Substitutions in a minibinder against YrfG

The target is the GMP/IMP nucleotidase YrfG.

Target sequence: MLNWSKIDTVLLDMDGTLLDLHYDNYFWLTVIPEQYARKHKISLDEAKADILHRYQQVHGQINWYCLDYWQQQLDLPIMALKRDIQHLIRIREDVPPFLTELRKAGKQLIMLTNAHPDCAMLKFEHTAIDNYLDGVISTHQYGVSKEHQPLWQQVHQEWQFDKERTLFVDDSLAVLDAAKEFGIGHILAVANPDSQQPHKQFDGFLSTIDFRELIPVE

Starting minibinder sequence: MTEEEYEAAYAELVRQGRALRRRERNSRDPDVQKYSKRLSLYFRVGIGDLETGLRLLEQMRAAAAK

Computed backbone of the complex, before any changes:
């Protein structure tokens, strides 16, 4: 159980935490392989194999999140394809009441996302999720993703939050491990980031499947 | 669009966006504040495409004109 009296700042992941990760998983695991197969005139099975290999080569690095990188590597119009399925972008049902209670309790709410700014703007336009927040940080500002200590060092240096009085919320084990290593005092894992996928397991982290169970914030 | 034309358009976008944000910095209109924050993030990261930036600029202009 979180002790809200010891928390002043909440750092919030976007995809899989505030927004349903289904959009992103569908894009990268269905749309991209289909478009790649069509573009390069290969079978879908061949495209999936090539695409998954390419994903593995950059997983956990900033290029994994870089739209220009993928547009160049795959010769596909990444943002146009993302717009084609924008109807799948949605706020998780439990997020608006949770953020509302956090704001009422006077907590500082900052988004910390690996998302490319073009993708973040599309999601903000569709959801207005940024209206709940005091700030938004795209890790592309620093050229390194949340999986790595230099990101945390630079964000902390610029934003000067108290590590021990900060809650970090994310759905990625590697990112949660990095936050713990950096010394973030409170960490919450989201175990159900994708509405279309089984829940995740997080040994060693407090986890939730429904943010409403964490209110009232006192 | 040539690379030179793209770079010139992007520079003009940044100039107009910063001028608009400066002009509206004391606005209490929630929509103006919202689009100003989005435009600020877009400029801060610096890697977004021109279409996104132009859309943000127009959105902020429309909000400010109300």
């Amino acid at each position: 159980m979180l002790n809200w009296s010891k928390i002043d700042t909440v750092l919030l992941d976007m995809d899989g935490t505030l927004l349903d990760l289904h959009y992103d998983n569908y894009f990268w695991l269905t749309v991209i392989p289909e478009q790649y197969a069509r573009k390069h005139k290969i079978s879908l099975d061949e495209a999936k194999a090539d695409i998954l290999h390419r994903y593995q080569q950059v997983h956990g690095q900033i290029n994994w999140y870089c739209l220009d990188y993928w547009q160049q590597q795959l010769d596909l119009p990444i943002m146009a394809l993302k717009r084609d399925i924008q109807h799948l972008i949605r706020i998780r049902e439990d997020v608006p009441p949770f953020l509302t209670e956090l704001r009422k309790a006077g907590k500082q709410l900052i988004m910390l996302t690996n998302a490319h700014p073009d993708c973040a703007m599309l999601k903000f336009e569709h959801t207005a999720i940024d209206n709940y927040l005091d700030g938004v940080i795209s890790t592309h500002q620093y050229g390194v993703s949340k999986e790595h200590q230099p990101l945390w060092q630079q964000v902390h240096q610029e934003w000067q939050f108290d590590k021990e009085r900060t809650l970090f919320v994310d759905d990625s084990l590697a990112v949660l491990d990095a936050a713990k290593e950096f010394g973030i005092g409170h960490i919450l894992a989201v175990a159900n980031p994708d509405s279309q996928q089984p829940h995740k397991q997080f040994d060693g982290f407090l986890s939730t499947i429904d943010f409403r169970e964490l209110i009232p914030v006192e | 669009m040539t690379e030179e034309e793209y770079e010139a358009a992007y520079a003009e976008l940044v100039r107009q966006g910063r001028a608009l944000r400066r002009r509206e910095r004391n606005s209490r209109d929630p929509d103006v504040q919202k689009y100003s924050k989005r435009l600020s993030l877009y400029f801060r990261v610096g890697i977004g495409d021109l279409e996104t930036g132009l859309r943000l600029l127009e959105q902020m202009r429309a909000a400010a004109a109300k």

Every structure and every effect on binding described here is predicted by computation, not measured.

The first variant carries L56F, in the binder's third helix, where the leucine rests against the target's M121. This substitution is predicted to diminish binding sharply, and no reliable complex emerges. Phenylalanine keeps the site hydrophobic, but its rigid ring may be too bulky for the space beside the methionine. The starting design remains the parent sequence, the one on which variants are built and against which they are judged.

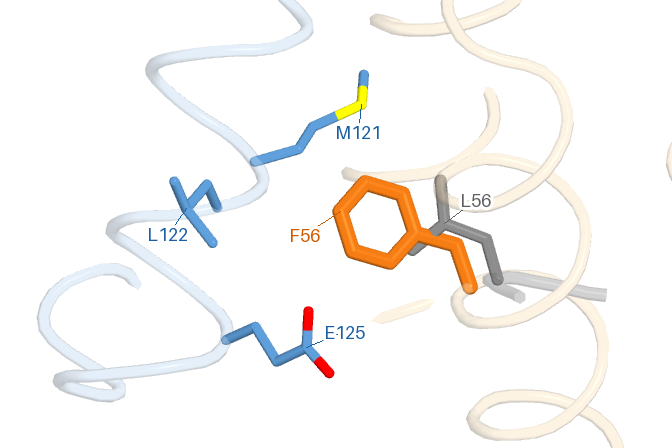
L56F near target M121, L122 and E125, with the old side chain in gray, the new one in orange and target residues in blue. The close-ups each come from a single predicted structure, whose polar contacts are dashed; a bond that most other predictions lack is treated as absent in the text.

K66R changes the binder's C-terminal residue, a lysine with no lasting contact with the target. Predicted binding is unchanged. The arginine finds no steady partner either, as might be expected when one positive side chain replaces another away from the interface. The parent sequence keeps its lysine.

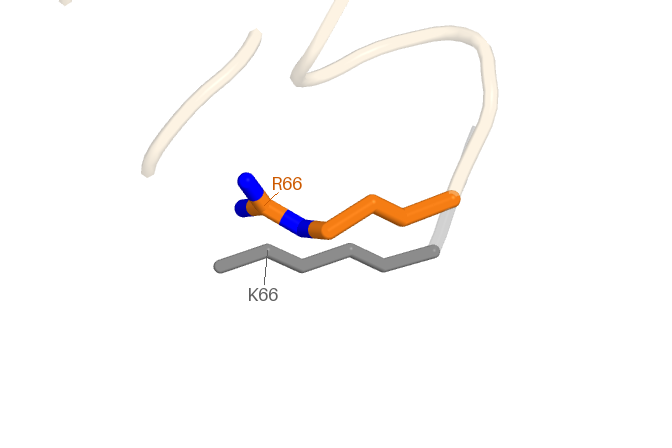
K66R, with no target residue close enough to be drawn.

R38S shortens an arginine in the binder's second helix that packs against target M121 and F124, hydrogen-bonds to the F124 backbone and forms a salt bridge with D130. The variant scores far below the parent sequence and cannot be placed on the target with confidence. Arginine offers a long stem for packing and a charged tip for polar bonds, and serine is probably too short to do either job.

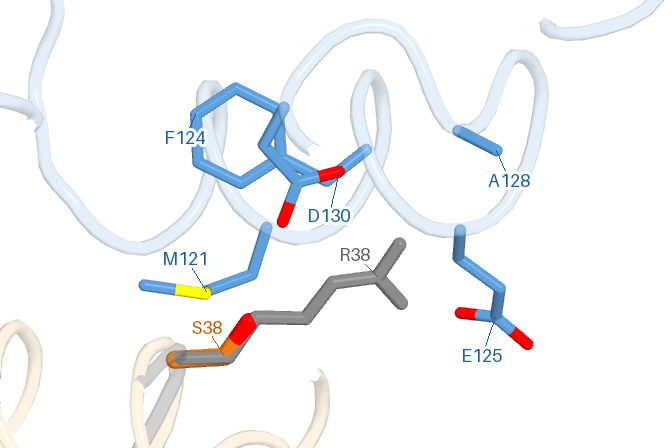
R38S beside target M121, F124, E125, A128 and D130, with the variant laid onto the earlier design's pose.

In the binder's third helix, R55 sits close to another positive charge, the target's R83, and R55N makes it neutral. Predicted binding is greatly reduced, with no dependable binding mode. Relief of repulsion would suggest the opposite, so that contact does not explain the result. The arginine may be more useful for its reach toward the target's nearby acidic E125.

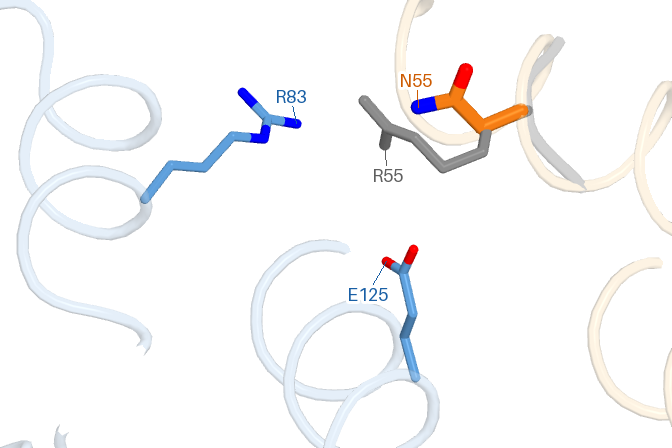
R55N with target R83 and E125.

K34H replaces a second-helix lysine that only grazes target N131. The variant is predicted to bind much more weakly, and its placement becomes uncertain. So light a contact hardly accounts for this, although the lysine's positive charge may suit the neighborhood of target D130, and histidine is mostly neutral.

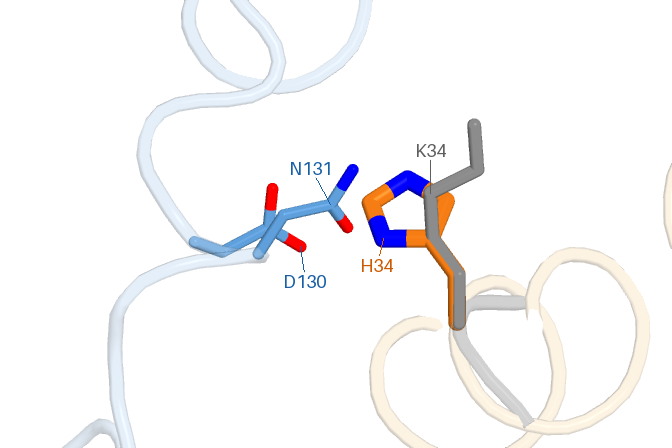
K34H near target D130 and N131, with the variant laid onto the earlier design's pose.

R38L returns to the arginine that engages target M121, F124 and D130, this time with a purely hydrophobic replacement. It is inferior by the score. The leucine packs against F124 and E125, and the binder shifts: its K34 and Y35 make hydrogen bonds to E125, while R44 loses target Q141 and E158, and V45 loses H140. Leucine can apparently supply some packing, but like serine it lacks the charged tip that probably fixes the binder's position. R38 stays.

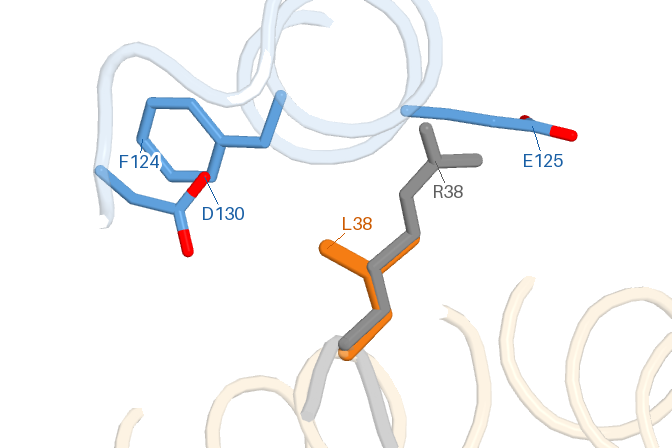
R38L with target F124, E125 and D130, showing the old binder laid onto the new pose.

Next door in the same helix, K37H alters a lysine that brushes target L133. The substitution is predicted to diminish binding. The histidine makes no steady contact, and added packing between binder T52 and target D118 does not compensate. A long, flexible lysine may reach this target loop more easily than a short ring can.

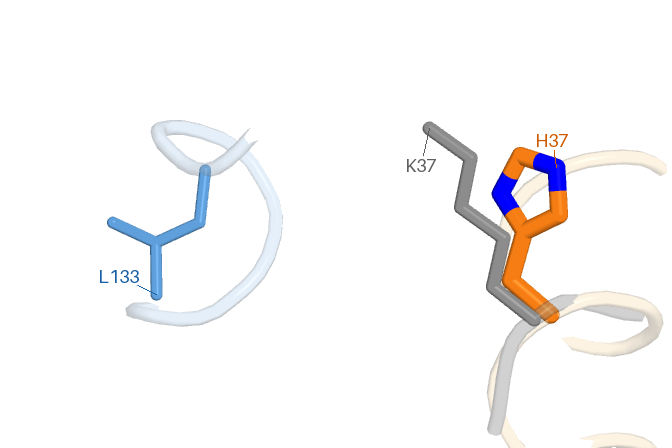
K37H next to target L133.

Y42R lies in the loop after the binder's second helix, where the tyrosine lightly touches target D118 and M121. The variant falls far below the parent sequence in score, and the prediction settles on no trustworthy arrangement. Although arginine could in principle pair with D118, the aromatic ring may be needed to shape the loop or to cover the target's surface here.

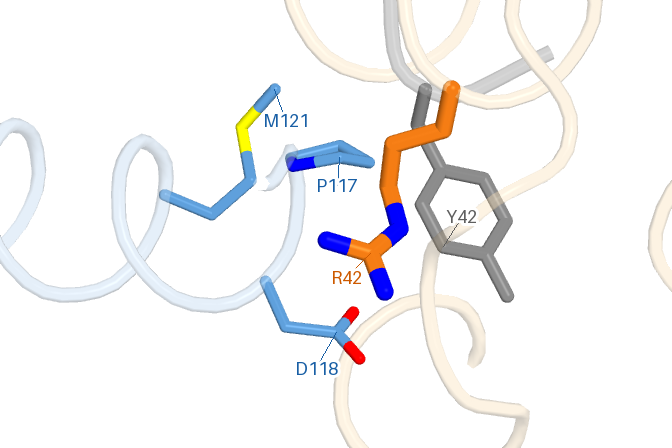
Y42R near target P117, D118 and M121, with the variant laid onto the earlier design's pose.

E51K reverses the charge of a third-helix glutamate in marginal contact with target R83. Predicted binding is reduced. The lysine has no stable partner, though binder K37 gains a hydrogen bond to the backbone of target L133. The likely cost is that a weak attraction to R83 becomes a repulsion, and the glutamate is retained.

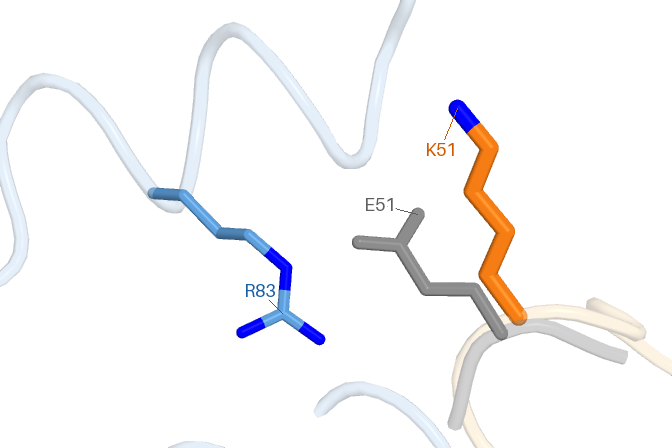
E51K with target R83.

R44N changes a binder loop residue that packs against target Q141 and forms a salt bridge with E158. The variant scores about level with the parent sequence. Asparagine keeps the Q141 packing and gives up the salt bridge. Elsewhere, binder K37 bonds to the backbone of target D130 and L133, and L41 meets S138, while L41 and T52 both leave M121. The salt bridge seems dispensable, or its loss is offset, but the substitution is not carried forward.

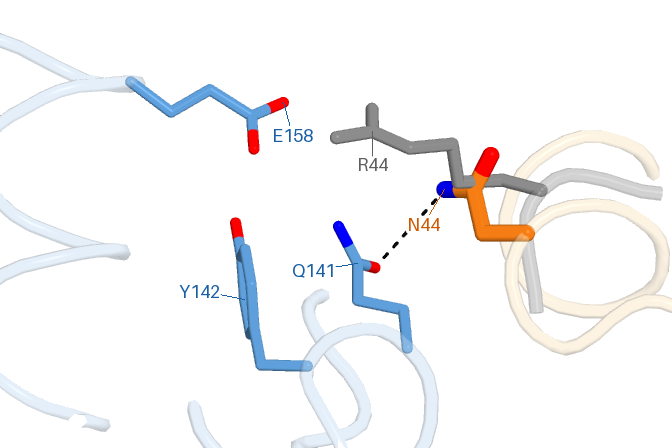
R44N with target Q141, Y142 and E158.

E51R puts a different basic residue in place of the glutamate at the edge of target R83. This variant is predicted to bind far more weakly, and no convincing complex is found. Both positive replacements therefore fare poorly, consistent with repulsion from R83, although the contacts do not show why arginine costs more than lysine.

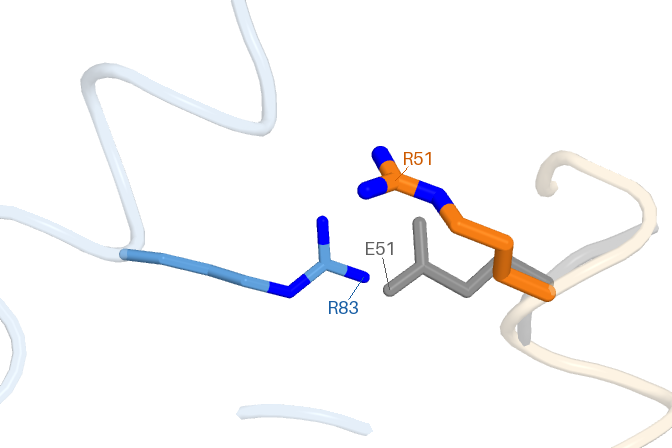
E51R near target R83, with the variant laid onto the earlier design's pose.

Y10W enlarges an aromatic residue in the binder's first helix that has no steady contact with the target. It is predicted to boost binding substantially. The tryptophan also stays clear of the target, and the differences appear elsewhere. Binder Y42 now packs against target P117 and hydrogen-bonds to D118, and K37 bonds to the L133 backbone, while the R44 salt bridge to E158 and the T52 packing on M121 are lost. The larger ring may act indirectly, adjusting how the binder's helices fit together and present the binding loop. The Y10W variant becomes the parent sequence.

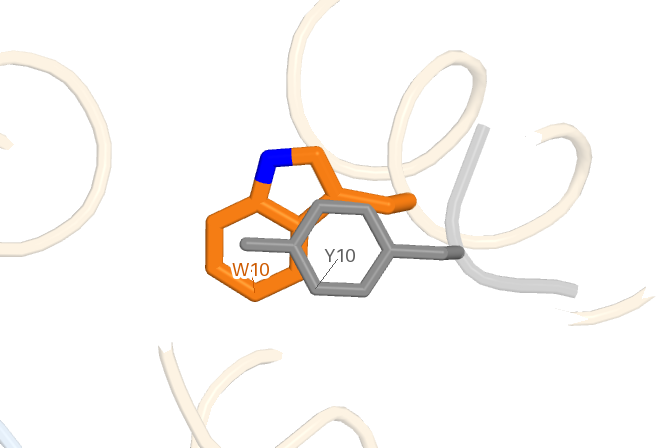
Y10W, with no target residue near enough to be shown.

K66R is tried again on this new background, where the terminal lysine still has no target partner. The score shows no real difference. The arginine remains out of contact, and although binder R44 gains a hydrogen bond to target Q141, the terminus seems to matter little. K66 is kept.

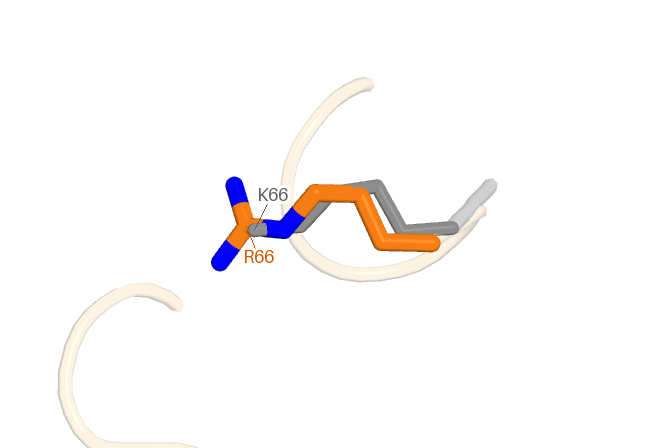
K66R on the Y10W background, with no target residue within drawing range.

D49L changes the loop leading into the binder's third helix, where the backbone of the aspartate hydrogen-bonds to target D118. The variant is greatly inferior by the score and has no well-defined position on the target. Leucine has the same backbone atoms, so the effect is probably indirect. Aspartate often caps the start of a helix, and here it may hold the backbone in place for that bond.

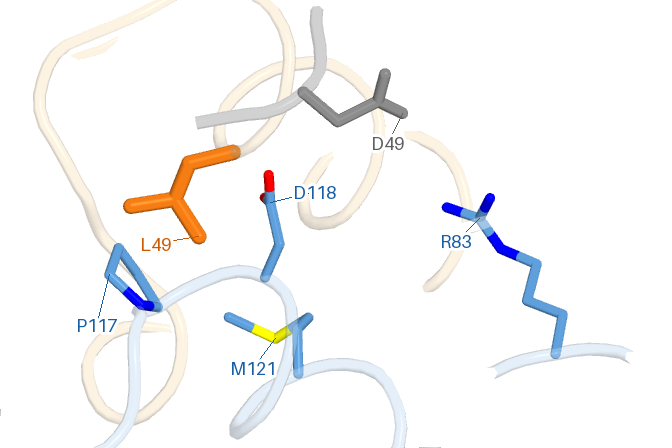
D49L near target R83, P117, D118 and M121, with the variant laid onto the earlier design's pose.

K34D makes the binder lysine that skims target N131 acidic. Predicted binding is severely reduced, again without a reliable complex. Histidine and aspartate both remove a long, positive side chain, which suggests that its charge or its support of the helix matters more than the faint contact implies.

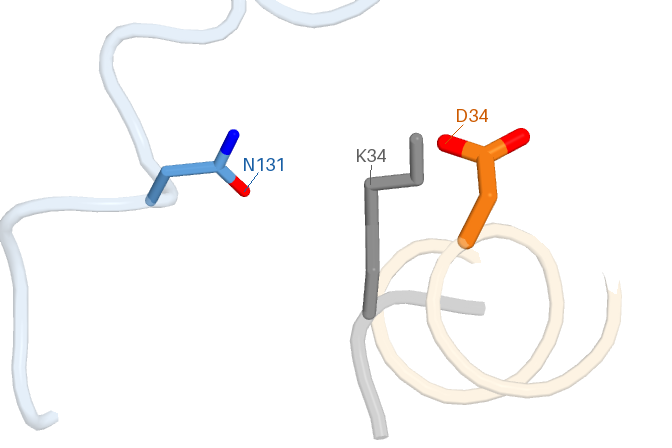
K34D beside target N131.

V45P places proline in the binder's central loop, replacing a valine that packs against target P117, H140 and Q141. The variant scores far above the parent sequence. The proline itself makes no steady contact, and binder I47 loses target H116. However, binder K37 now packs against target G135, L41 reaches F124, and R44 hydrogen-bonds to the Q141 backbone. Proline restricts backbone motion, so it may hold the loop in a shape that suits its neighbors. V45P joins Y10W in the parent sequence.

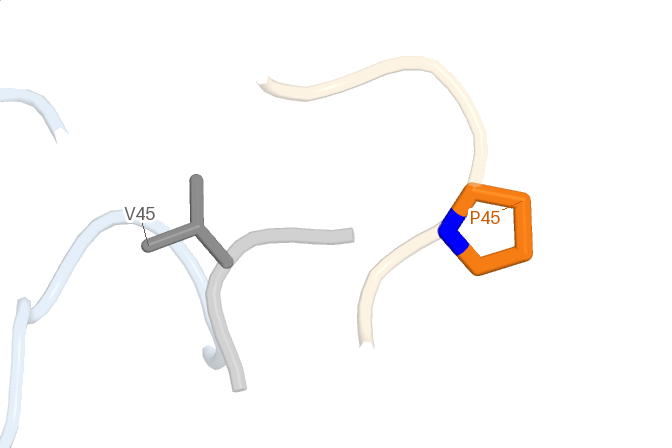
V45P, with the old binder laid onto the new pose and no target residue close enough to be drawn.

L41M alters a second-helix leucine that packs against target M121, F124 and V136 and bonds through its backbone to Q141. Predicted binding is essentially unchanged. The methionine keeps the three packing partners and adds P117, A120 and S138, but lacks the Q141 bond, while binder Y42 gains a bond to the P117 backbone. Either side chain seems to cover this hydrophobic patch adequately, so a wider set of contacts need not mean a better design. The leucine stays.

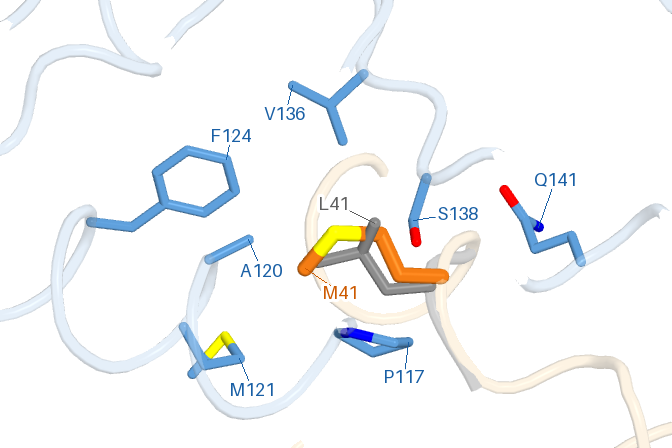
L41M among target P117, A120, M121, F124, V136, S138 and Q141.

L56Q introduces a polar side chain where the binder's third-helix leucine leans on target M121. The variant and the parent sequence score about the same. Glutamine still packs against M121, although binder L41 loses its contact with that residue. Together with L56F, tested on the starting design, this suggests that size and flexibility matter more here than hydrophobicity. The substitution is not adopted.

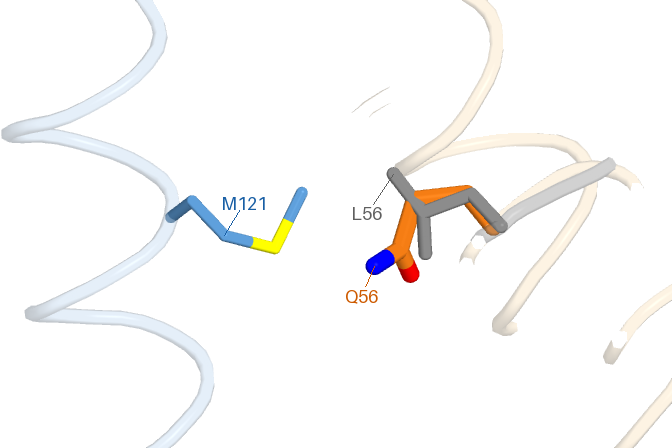
L56Q against target M121.

The best design overall carries Y10W and V45P. It scores far above the starting design, and its interface is predicted with confidence.

Final sequence: MTEEEYEAAWAELVRQGRALRRRERNSRDPDVQKYSKRLSLYFRPGIGDLETGLRLLEQMRAAAAK

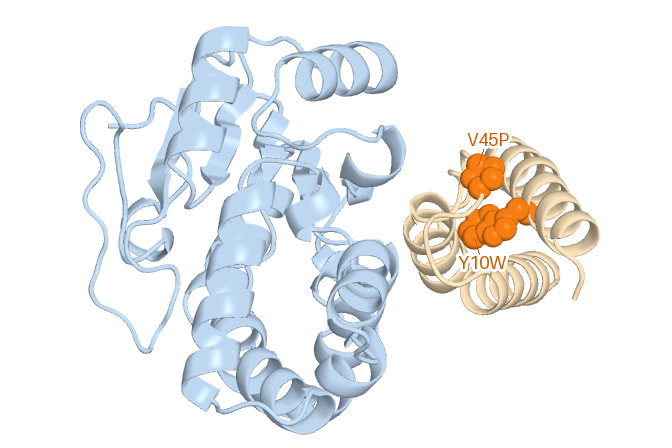
The final complex, with the target in pale blue, the binder in pale orange and the side chains that differ from the start as orange spheres.

The predictions favor a binder that covers the target's hydrophobic M121, F124 and V136 and makes polar bonds around them. At the center, binder position 41 takes leucine or methionine, and position 38 calls for arginine, which combines packing with bonds to D130 and the F124 backbone. Y42 lies on target P117 and M121 and bonds to D118, with I47 adding to the cover of P117. T52 and a medium-sized side chain at 56 complete the packing on M121.

At the rim, the predictions favor lysine at binder positions 34 and 37, the latter reaching the target backbone at D130 and L133. They also favor aspartate at 49, glutamate at 51, and arginine at 55, which pairs with target E125 in the final model. The binder's backbone at 41, 43 and 44 bonds to target Q141, and tryptophan at 10 and proline at 45 appear to support the interface without steadily touching the target. The changes to avoid are a bulky ring at 56, a positive charge at 51, loss of the ring at 42 or the aspartate at 49, and removal of the long basic side chains at 34, 37, 38 and 55.